A tyrosine on the target's C-terminal helix, with several binder side chains gathered around its ring, was the landmark of this site. The target was the multidrug resistance operon repressor from Clostridium, and the binder was a helical miniprotein of 92 residues. Every structure and every effect on binding described here was computed by a model, not measured.

Target sequence: MEELYFLNYCGAIYRKSQLYIKAALSDRNMSFSDAMVLIYVSANPGTIQDDIGSNLSIDKSVVARSIKSLEALGLLTRTEDLSNQRVKKVYTTEAAKEFKTYWNKIISQWNKTILADLTPEERSMVIYANYKIKVSAIAADIQNEIKQIK

Starting binder: MSEERLSERVAELLKELLEEKQPDKVEEIRSVVENAPDDPEDKLEALEVLADGMLYAASQGRPEEYVDKIAPLFESILAKYREAKRREERRR

The predicted pose of the binder on its target:
Amino acid sequence: MEELYFLNYCGAIYRKSQLYIKAALSDRNMSFSDAMVLIYVSANPGTIQDDIGSNLSIDKSVVARSIKSLEALGLLTRTEDLSNQRVKKVYTTEAAKEFKTYWNKIISQWNKTILADLTPEERSMVIYANYKIKVSAIAADIQNEIKQIK
Amino acid sequence: MSEERLSERVAELLKELLEEKQPDKVEEIRSVVENAPDDPEDKLEALEVLADGMLYAASQGRPEEYVDKIAPLFESILAKYREAKRREERRR
């Protein structure tokens, strides 16, 4: 396969993974963004709304909608910061624990499915290699890369 | 008591790192890896445990802190695994 087609494989995997996750969330009245916000808050209790958007690279208006939706589902609460009442801290509720268990199950199942034909060594290598590729992609200066194509 | 495998020891410490958020467990995992016997099958199983930990951390919304710490451990065990495999192949 030509190296140009590497991007086609990653794109297909990503698009199919999004379809899978959307299907897994359909019975829960949750969007993909809702799940991302909920899982982030579960790992970072007491975070503020601006930090959620920054860390997930999700638009502030989308984060605001997801927080409201998750509150309506009983999965998040917001409380006032006693040191700064203009800022509200976000927490998961007890009800969110079941979703976190479900999330771990659906992600584990999907990873098992898409990695099934790999040997244990291949599986370990592809996970590690993808990490290194991600680090390189995030560190890249796109404007500098474009400048070098005269 | 049978000797605990490297992969089982790494898995317990990784669980503590990821679930209890005890970042000093990274150093403990490093020590366990550095002192382990040279068994390529055990090292491969440890690599699989670390790779699973990288996937888990990424799925939890806190991927960079824990993934960045796990990846150097993976690289260290990978080097030892490759060395052990080369020694095994020479014995044939």

The binder laid its third and fourth helices against the target, with the fourth meeting that tyrosine, Tyr131, and its neighbor Tyr128. Each round was compared with the reference, the best design up to that point. Edited residues are always the binder's, and the partners they touched are the target's.

The first round changed Leu55 to Ile and Leu78 to Arg. Leu55, in helix 3, had rested against Asn111 and Ile127, and Leu78, in helix 4, against Met125. By the model, the variant was far less likely to bind, and it could not be placed reliably. Branching near the backbone or a charge on a nonpolar contact could each have spoiled the fit.

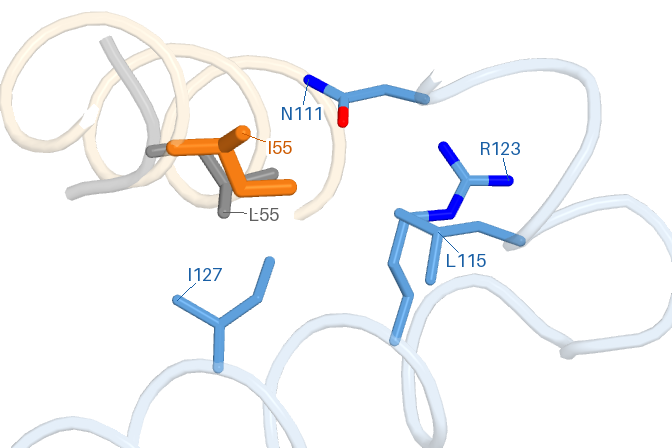
Leu55 to Ile near target Asn111 and Ile127, with the old side chain gray, the new one orange and target residues blue. Each close-up shows one of several predicted models, with close polar atoms joined by dashes; the text counts only contacts that most of the models share.

Next came Ala71 to Phe and Tyr81 to Gly, both in helix 4. Ala71 had sat against Tyr131, while Tyr81 leaned on Glu121 and hydrogen-bonded to it. Binding became far less likely in the prediction, with no trustworthy pose. Phenylalanine may have crowded Tyr131, while glycine gave up the side chain that met Glu121; either could have been responsible.

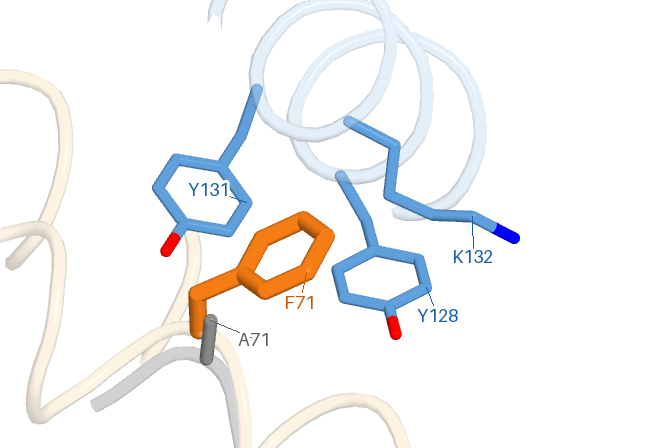
Ala71 to Phe, with the variant laid onto the earlier pose, near target Tyr128 and Tyr131.

Round three paired Lys21 to Arg with Val67 to Thr. The loop lysine had hydrogen-bonded to the backbone of Ala43, and the helix 4 valine had lain on Tyr131. The model found this design more likely to bind, and it became the reference. Arg21 only grazed Ala43, while Thr67, shaped much like valine, stayed on Tyr131. Elsewhere, binder Arg62 gained a hydrogen bond to Asn44 and binder Leu55 lost contact with Asn111. Neither edit could be credited alone.

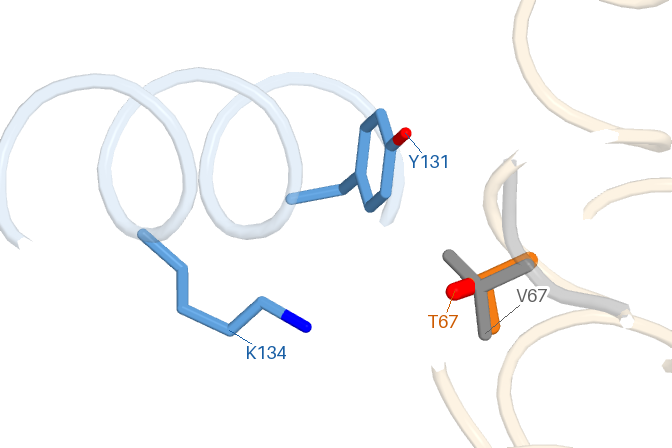
Val67 to Thr beside target Tyr131 and Lys134.

Ser59 to Glu was then combined with Glu75 to Asp. Ser59, in helix 3, had lightly brushed Ile39, Trp103, Asn104 and Ile107, and Glu75, in helix 4, had hydrogen-bonded to Tyr128. The pair was far less likely to bind, by the model, and gave no dependable pose. Glutamate may have put a charge in largely nonpolar surroundings, or the shorter aspartate may have fallen short of Tyr128.

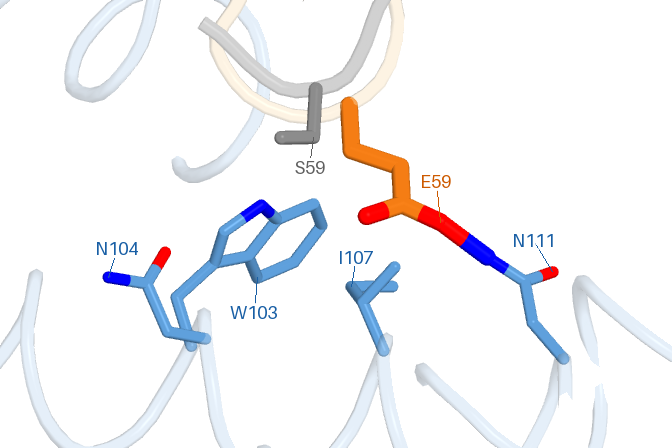
Ser59 to Glu near target Trp103, Asn104 and Ile107.

Round five changed Arg62 to Leu, in the loop between helices 3 and 4. The arginine had hydrogen-bonded to the Ala43 backbone and to Asn44, against which it also lay. The result was more likely to bind, by the model, and took over as the reference. Leu62 hardly reached Ala43, but the backbone of binder Gly61 now hydrogen-bonded to Asn44. Perhaps the loop settled better without the long, charged side chain.

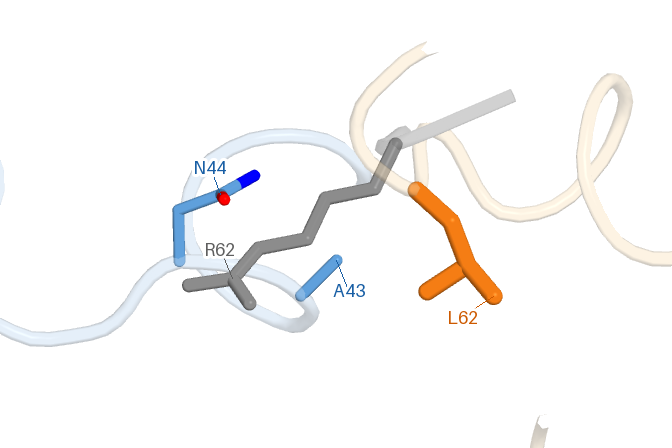
Arg62 to Leu beside target Ala43 and Asn44.

In round six the edit was Ser59 to Asn, at a residue whose backbone hydrogen-bonded to Trp103 in this reference. The predicted likelihood of binding stayed about the same, and serine was kept. Asn59 preserved the bond, which needed no particular side chain, and added contact with Ile107 to no evident benefit.

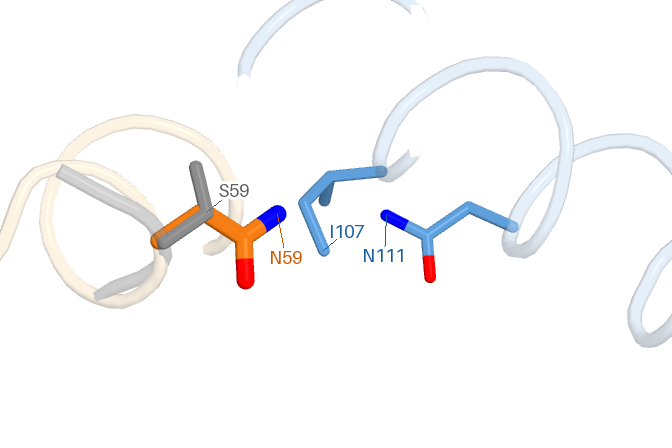
Ser59 to Asn near target Ile107 and Asn111.

Ala51 to Leu followed, at a helix 3 position nestled against Ser124 and Ile127. This edit alone left the design far less likely to bind, by the model, with no reliable placement. The helices probably approached too closely here to admit much more than a methyl group.

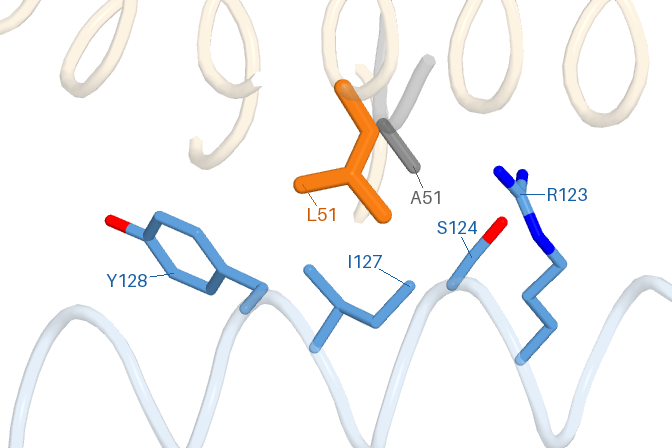
Ala51 to Leu near target Ser124 and Ile127.

Round eight made Leu55 to His and Phe74 to Leu. Leu55 had again been touching Asn111 and Ile127, and Phe74, in helix 4, had covered Ser124, Met125 and Tyr128. The model rated the variant less likely to bind. His55 hydrogen-bonded to Asn111 but left Ile127, and Leu74 retained only Tyr128, although binder Leu47 picked up Ser124. Lost nonpolar coverage at either position may have outweighed these gains.

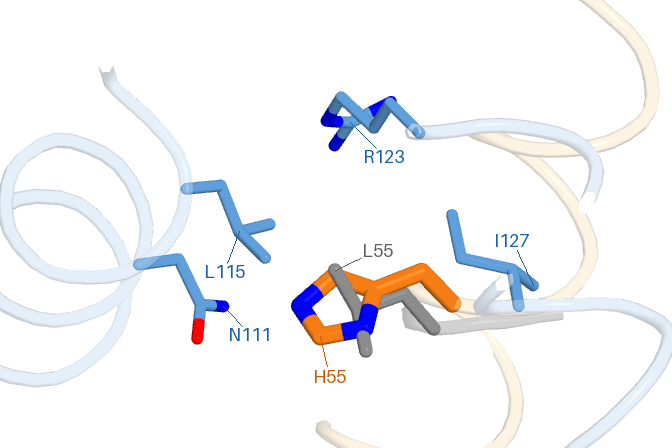
Leu55 to His near target Asn111 and Ile127.

Then came Gln60 to Met, at the end of helix 3, where the glutamine had hydrogen-bonded to Asn104. The design was more likely to bind, by the model, and became the new reference. Met60 lay across Lys100, Trp103 and Asn104. Its long, flexible side chain could apparently follow the indole ring and the lysine's hydrocarbon stem, repaying the lost hydrogen bond.

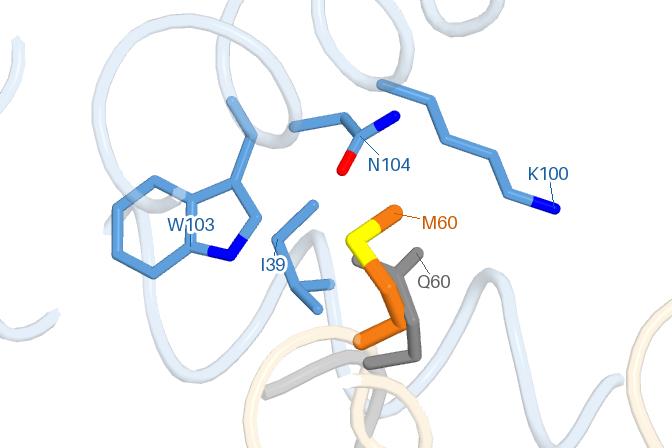
Gln60 to Met among target Lys100, Trp103 and Asn104.

Round ten tried Pro23 to Met in helix 2, where the proline had no lasting contact with the target. The model saw about the same chance of binding, so the reference stood. Methionine made no lasting contact either, which probably explained the indifference.

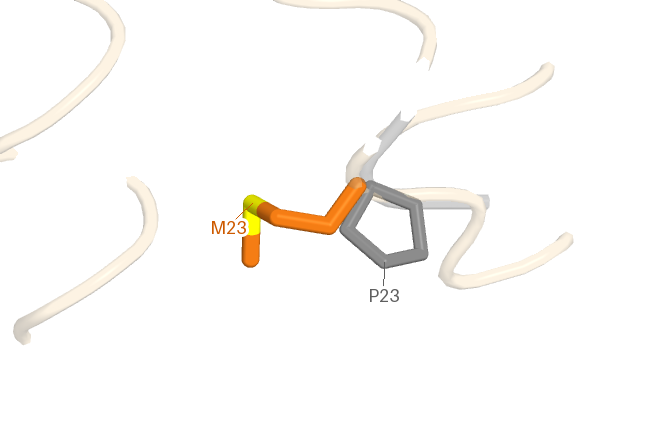
Pro23 to Met, with no target residue close enough to draw.

Two loop edits followed, Arg21 to Trp and Pro63 to Leu. Arg21 had by now been hydrogen-bonding to the Ala43 backbone, and Pro63 had rested on Asn44. Together they made binding far less likely, by the model. Trp21 had no persistent partner and Leu63 only skimmed Asn44, though binder Ser59 gained a hydrogen bond to Asn111. Losing either arginine's long-reaching donor or proline's restraint on the loop could have loosened this edge.

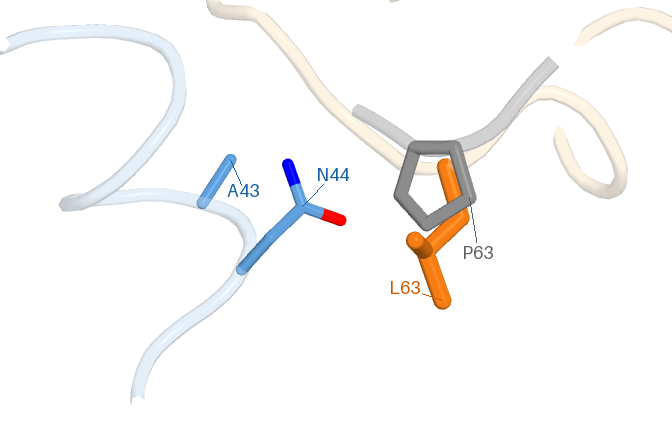
Pro63 to Leu beside target Ala43 and Asn44.

Round twelve changed Met60 to Leu, replacing the side chain that spanned Lys100, Trp103 and Asn104. The model judged it far less likely to bind. Leu60 lost Trp103 and made only glancing contact with Ile39, Tyr40, Ala43, Lys100 and Asn104. Binder Leu55 also left Asn111, while binder Met54 gained Tyr128. Since both glutamine and methionine had done better, an unbranched reach seemed to matter more than hydrophobicity alone.

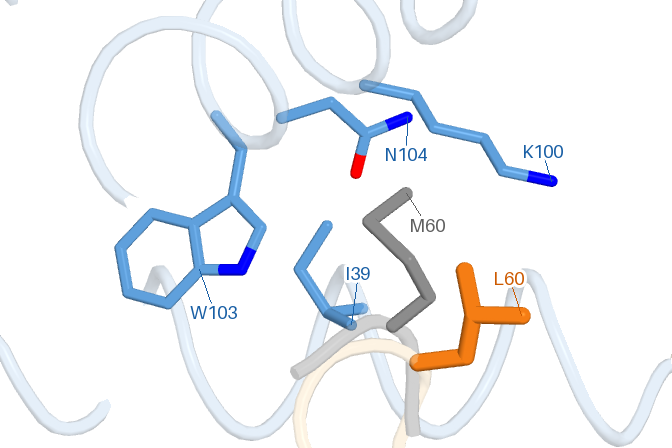
Met60 to Leu among target Lys100, Trp103 and Asn104.

Glu64 to Tyr came next, at a helix 4 residue that had formed a salt bridge with Lys134. Predicted binding became less likely. Tyr64 merely brushed Asn55 and Lys134, so a charge pair had apparently been traded for a ring with little to rest on.

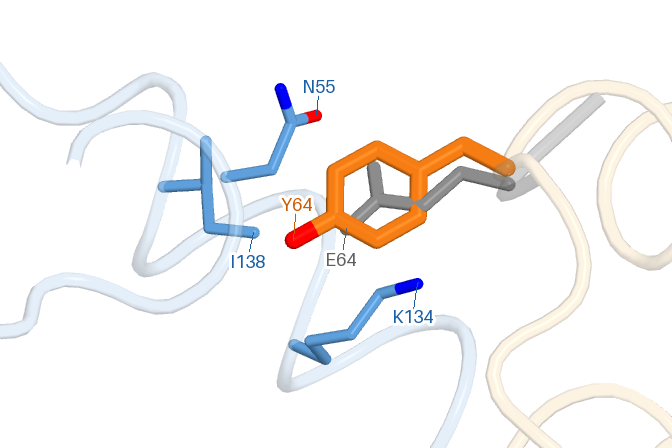
Glu64 to Tyr near target Asn55 and Lys134.

Round fourteen combined Ala79 to Val with Glu88 to Ala, helix 4 positions without stable target contacts. The variant was about as likely to bind, by the model, and was not adopted. Neither new residue engaged the target. Binder Lys85 gained a salt bridge to Glu121 and binder Leu55 lost Ile127, shifts that may have offset each other.

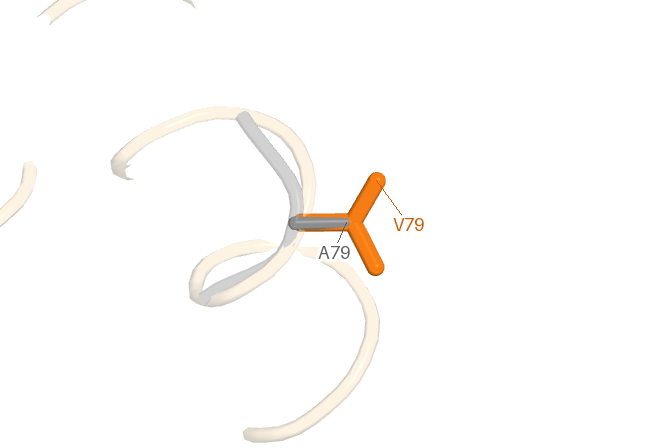
Ala79 to Val, with no target residue close enough to draw.

The next edit was Glu48 to Gln, in helix 3, where the glutamate had lain against Pro120. The modelled prospect of binding was essentially unchanged, and glutamate stayed. Gln48 touched Pro120 and Ser124 only faintly, suggesting that neither the charge nor a close fit mattered much here.

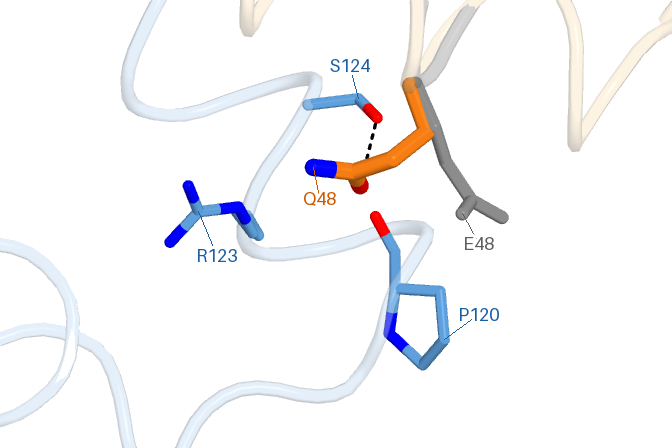
Glu48 to Gln near target Pro120 and Ser124.

Round sixteen joined Pro40 to Val with Ser59 to Asn, both in helix 3. Pro40 had no regular target partner, and Ser59 still held its backbone bond to Trp103. By the model, binding was about as likely as before, leaving the reference in place. Val40 stayed clear of the target, Asn59 again kept the bond and reached Ile107, and binder Met54 gained Tyr128. As earlier, the added contacts seemed to bring little.

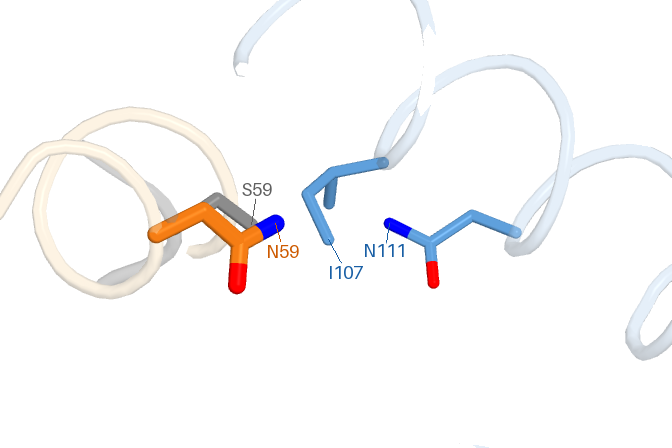
Ser59 to Asn near target Ile107 and Asn111.

Round seventeen changed Leu55 to Tyr, revisiting the residue set against Asn111 and Ile127. This design was less likely to bind, by the model. Tyr55 lay on Ile107 and Asn111 and hydrogen-bonded to the Ile107 backbone, and binder Met54 again gained Tyr128. Like histidine, however, tyrosine abandoned Ile127, so leucine's shape probably suited this spot better than a polar ring did.

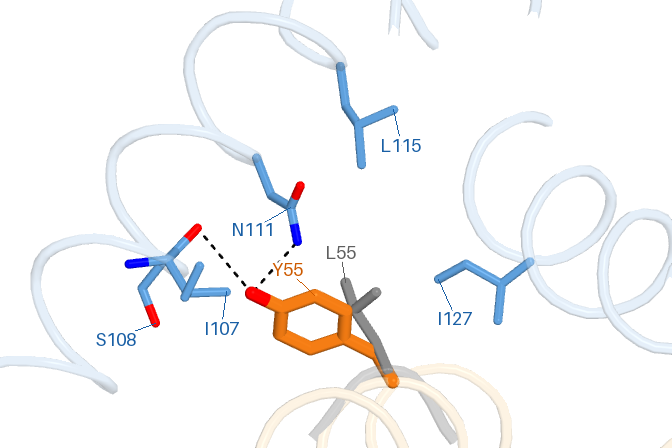
Leu55 to Tyr near target Ile107, Asn111 and Ile127.

The best design overall was the one from round nine, carrying Lys21 to Arg, Val67 to Thr, Arg62 to Leu and Gln60 to Met. By the model, it was far more likely to bind than the starting design, and its interface was predicted with confidence.

Final binder: MSEERLSERVAELLKELLEERQPDKVEEIRSVVENAPDDPEDKLEALEVLADGMLYAASMGLPEEYTDKIAPLFESILAKYREAKRREERRR

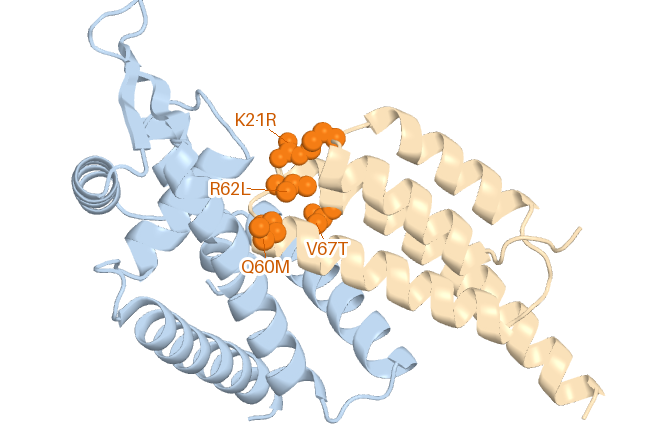
The final complex, with the target pale blue, the binder pale orange and side chains that differ from the start as orange spheres.

The predictions favored a closely fitted, largely nonpolar core along the target's C-terminal helix. On the binder, that meant a small Ala51 against Ser124 and Ile127, and Leu55 against Asn111 and Ile127. Binder Met54, Thr67 and Ala71 surrounded Tyr131, while Phe74 and Leu78 covered the stretch from Ser124 to Tyr128, although none of these was tested alone. Toward Trp103, the model preferred long, unbranched methionine at binder position 60, and it favored leucine over arginine at 62.

Polar contacts framed this core. The acidic binder Glu64 was worth keeping opposite Lys134, and the favored design also had hydrogen bonds from binder Arg21 to Ala43, Asp68 to Tyr131, Glu75 to Tyr128 and Tyr81 to Glu121, with the backbone at 59 and 61 meeting Trp103 and Asn44. Binder positions 23, 40, 48, 79 and 88 tolerated the substitutions tried, as 59 did asparagine. The predictions argued against bulk at 51, polar rings at 55, branched leucine at 60 and giving up the charge at 64 for a ring.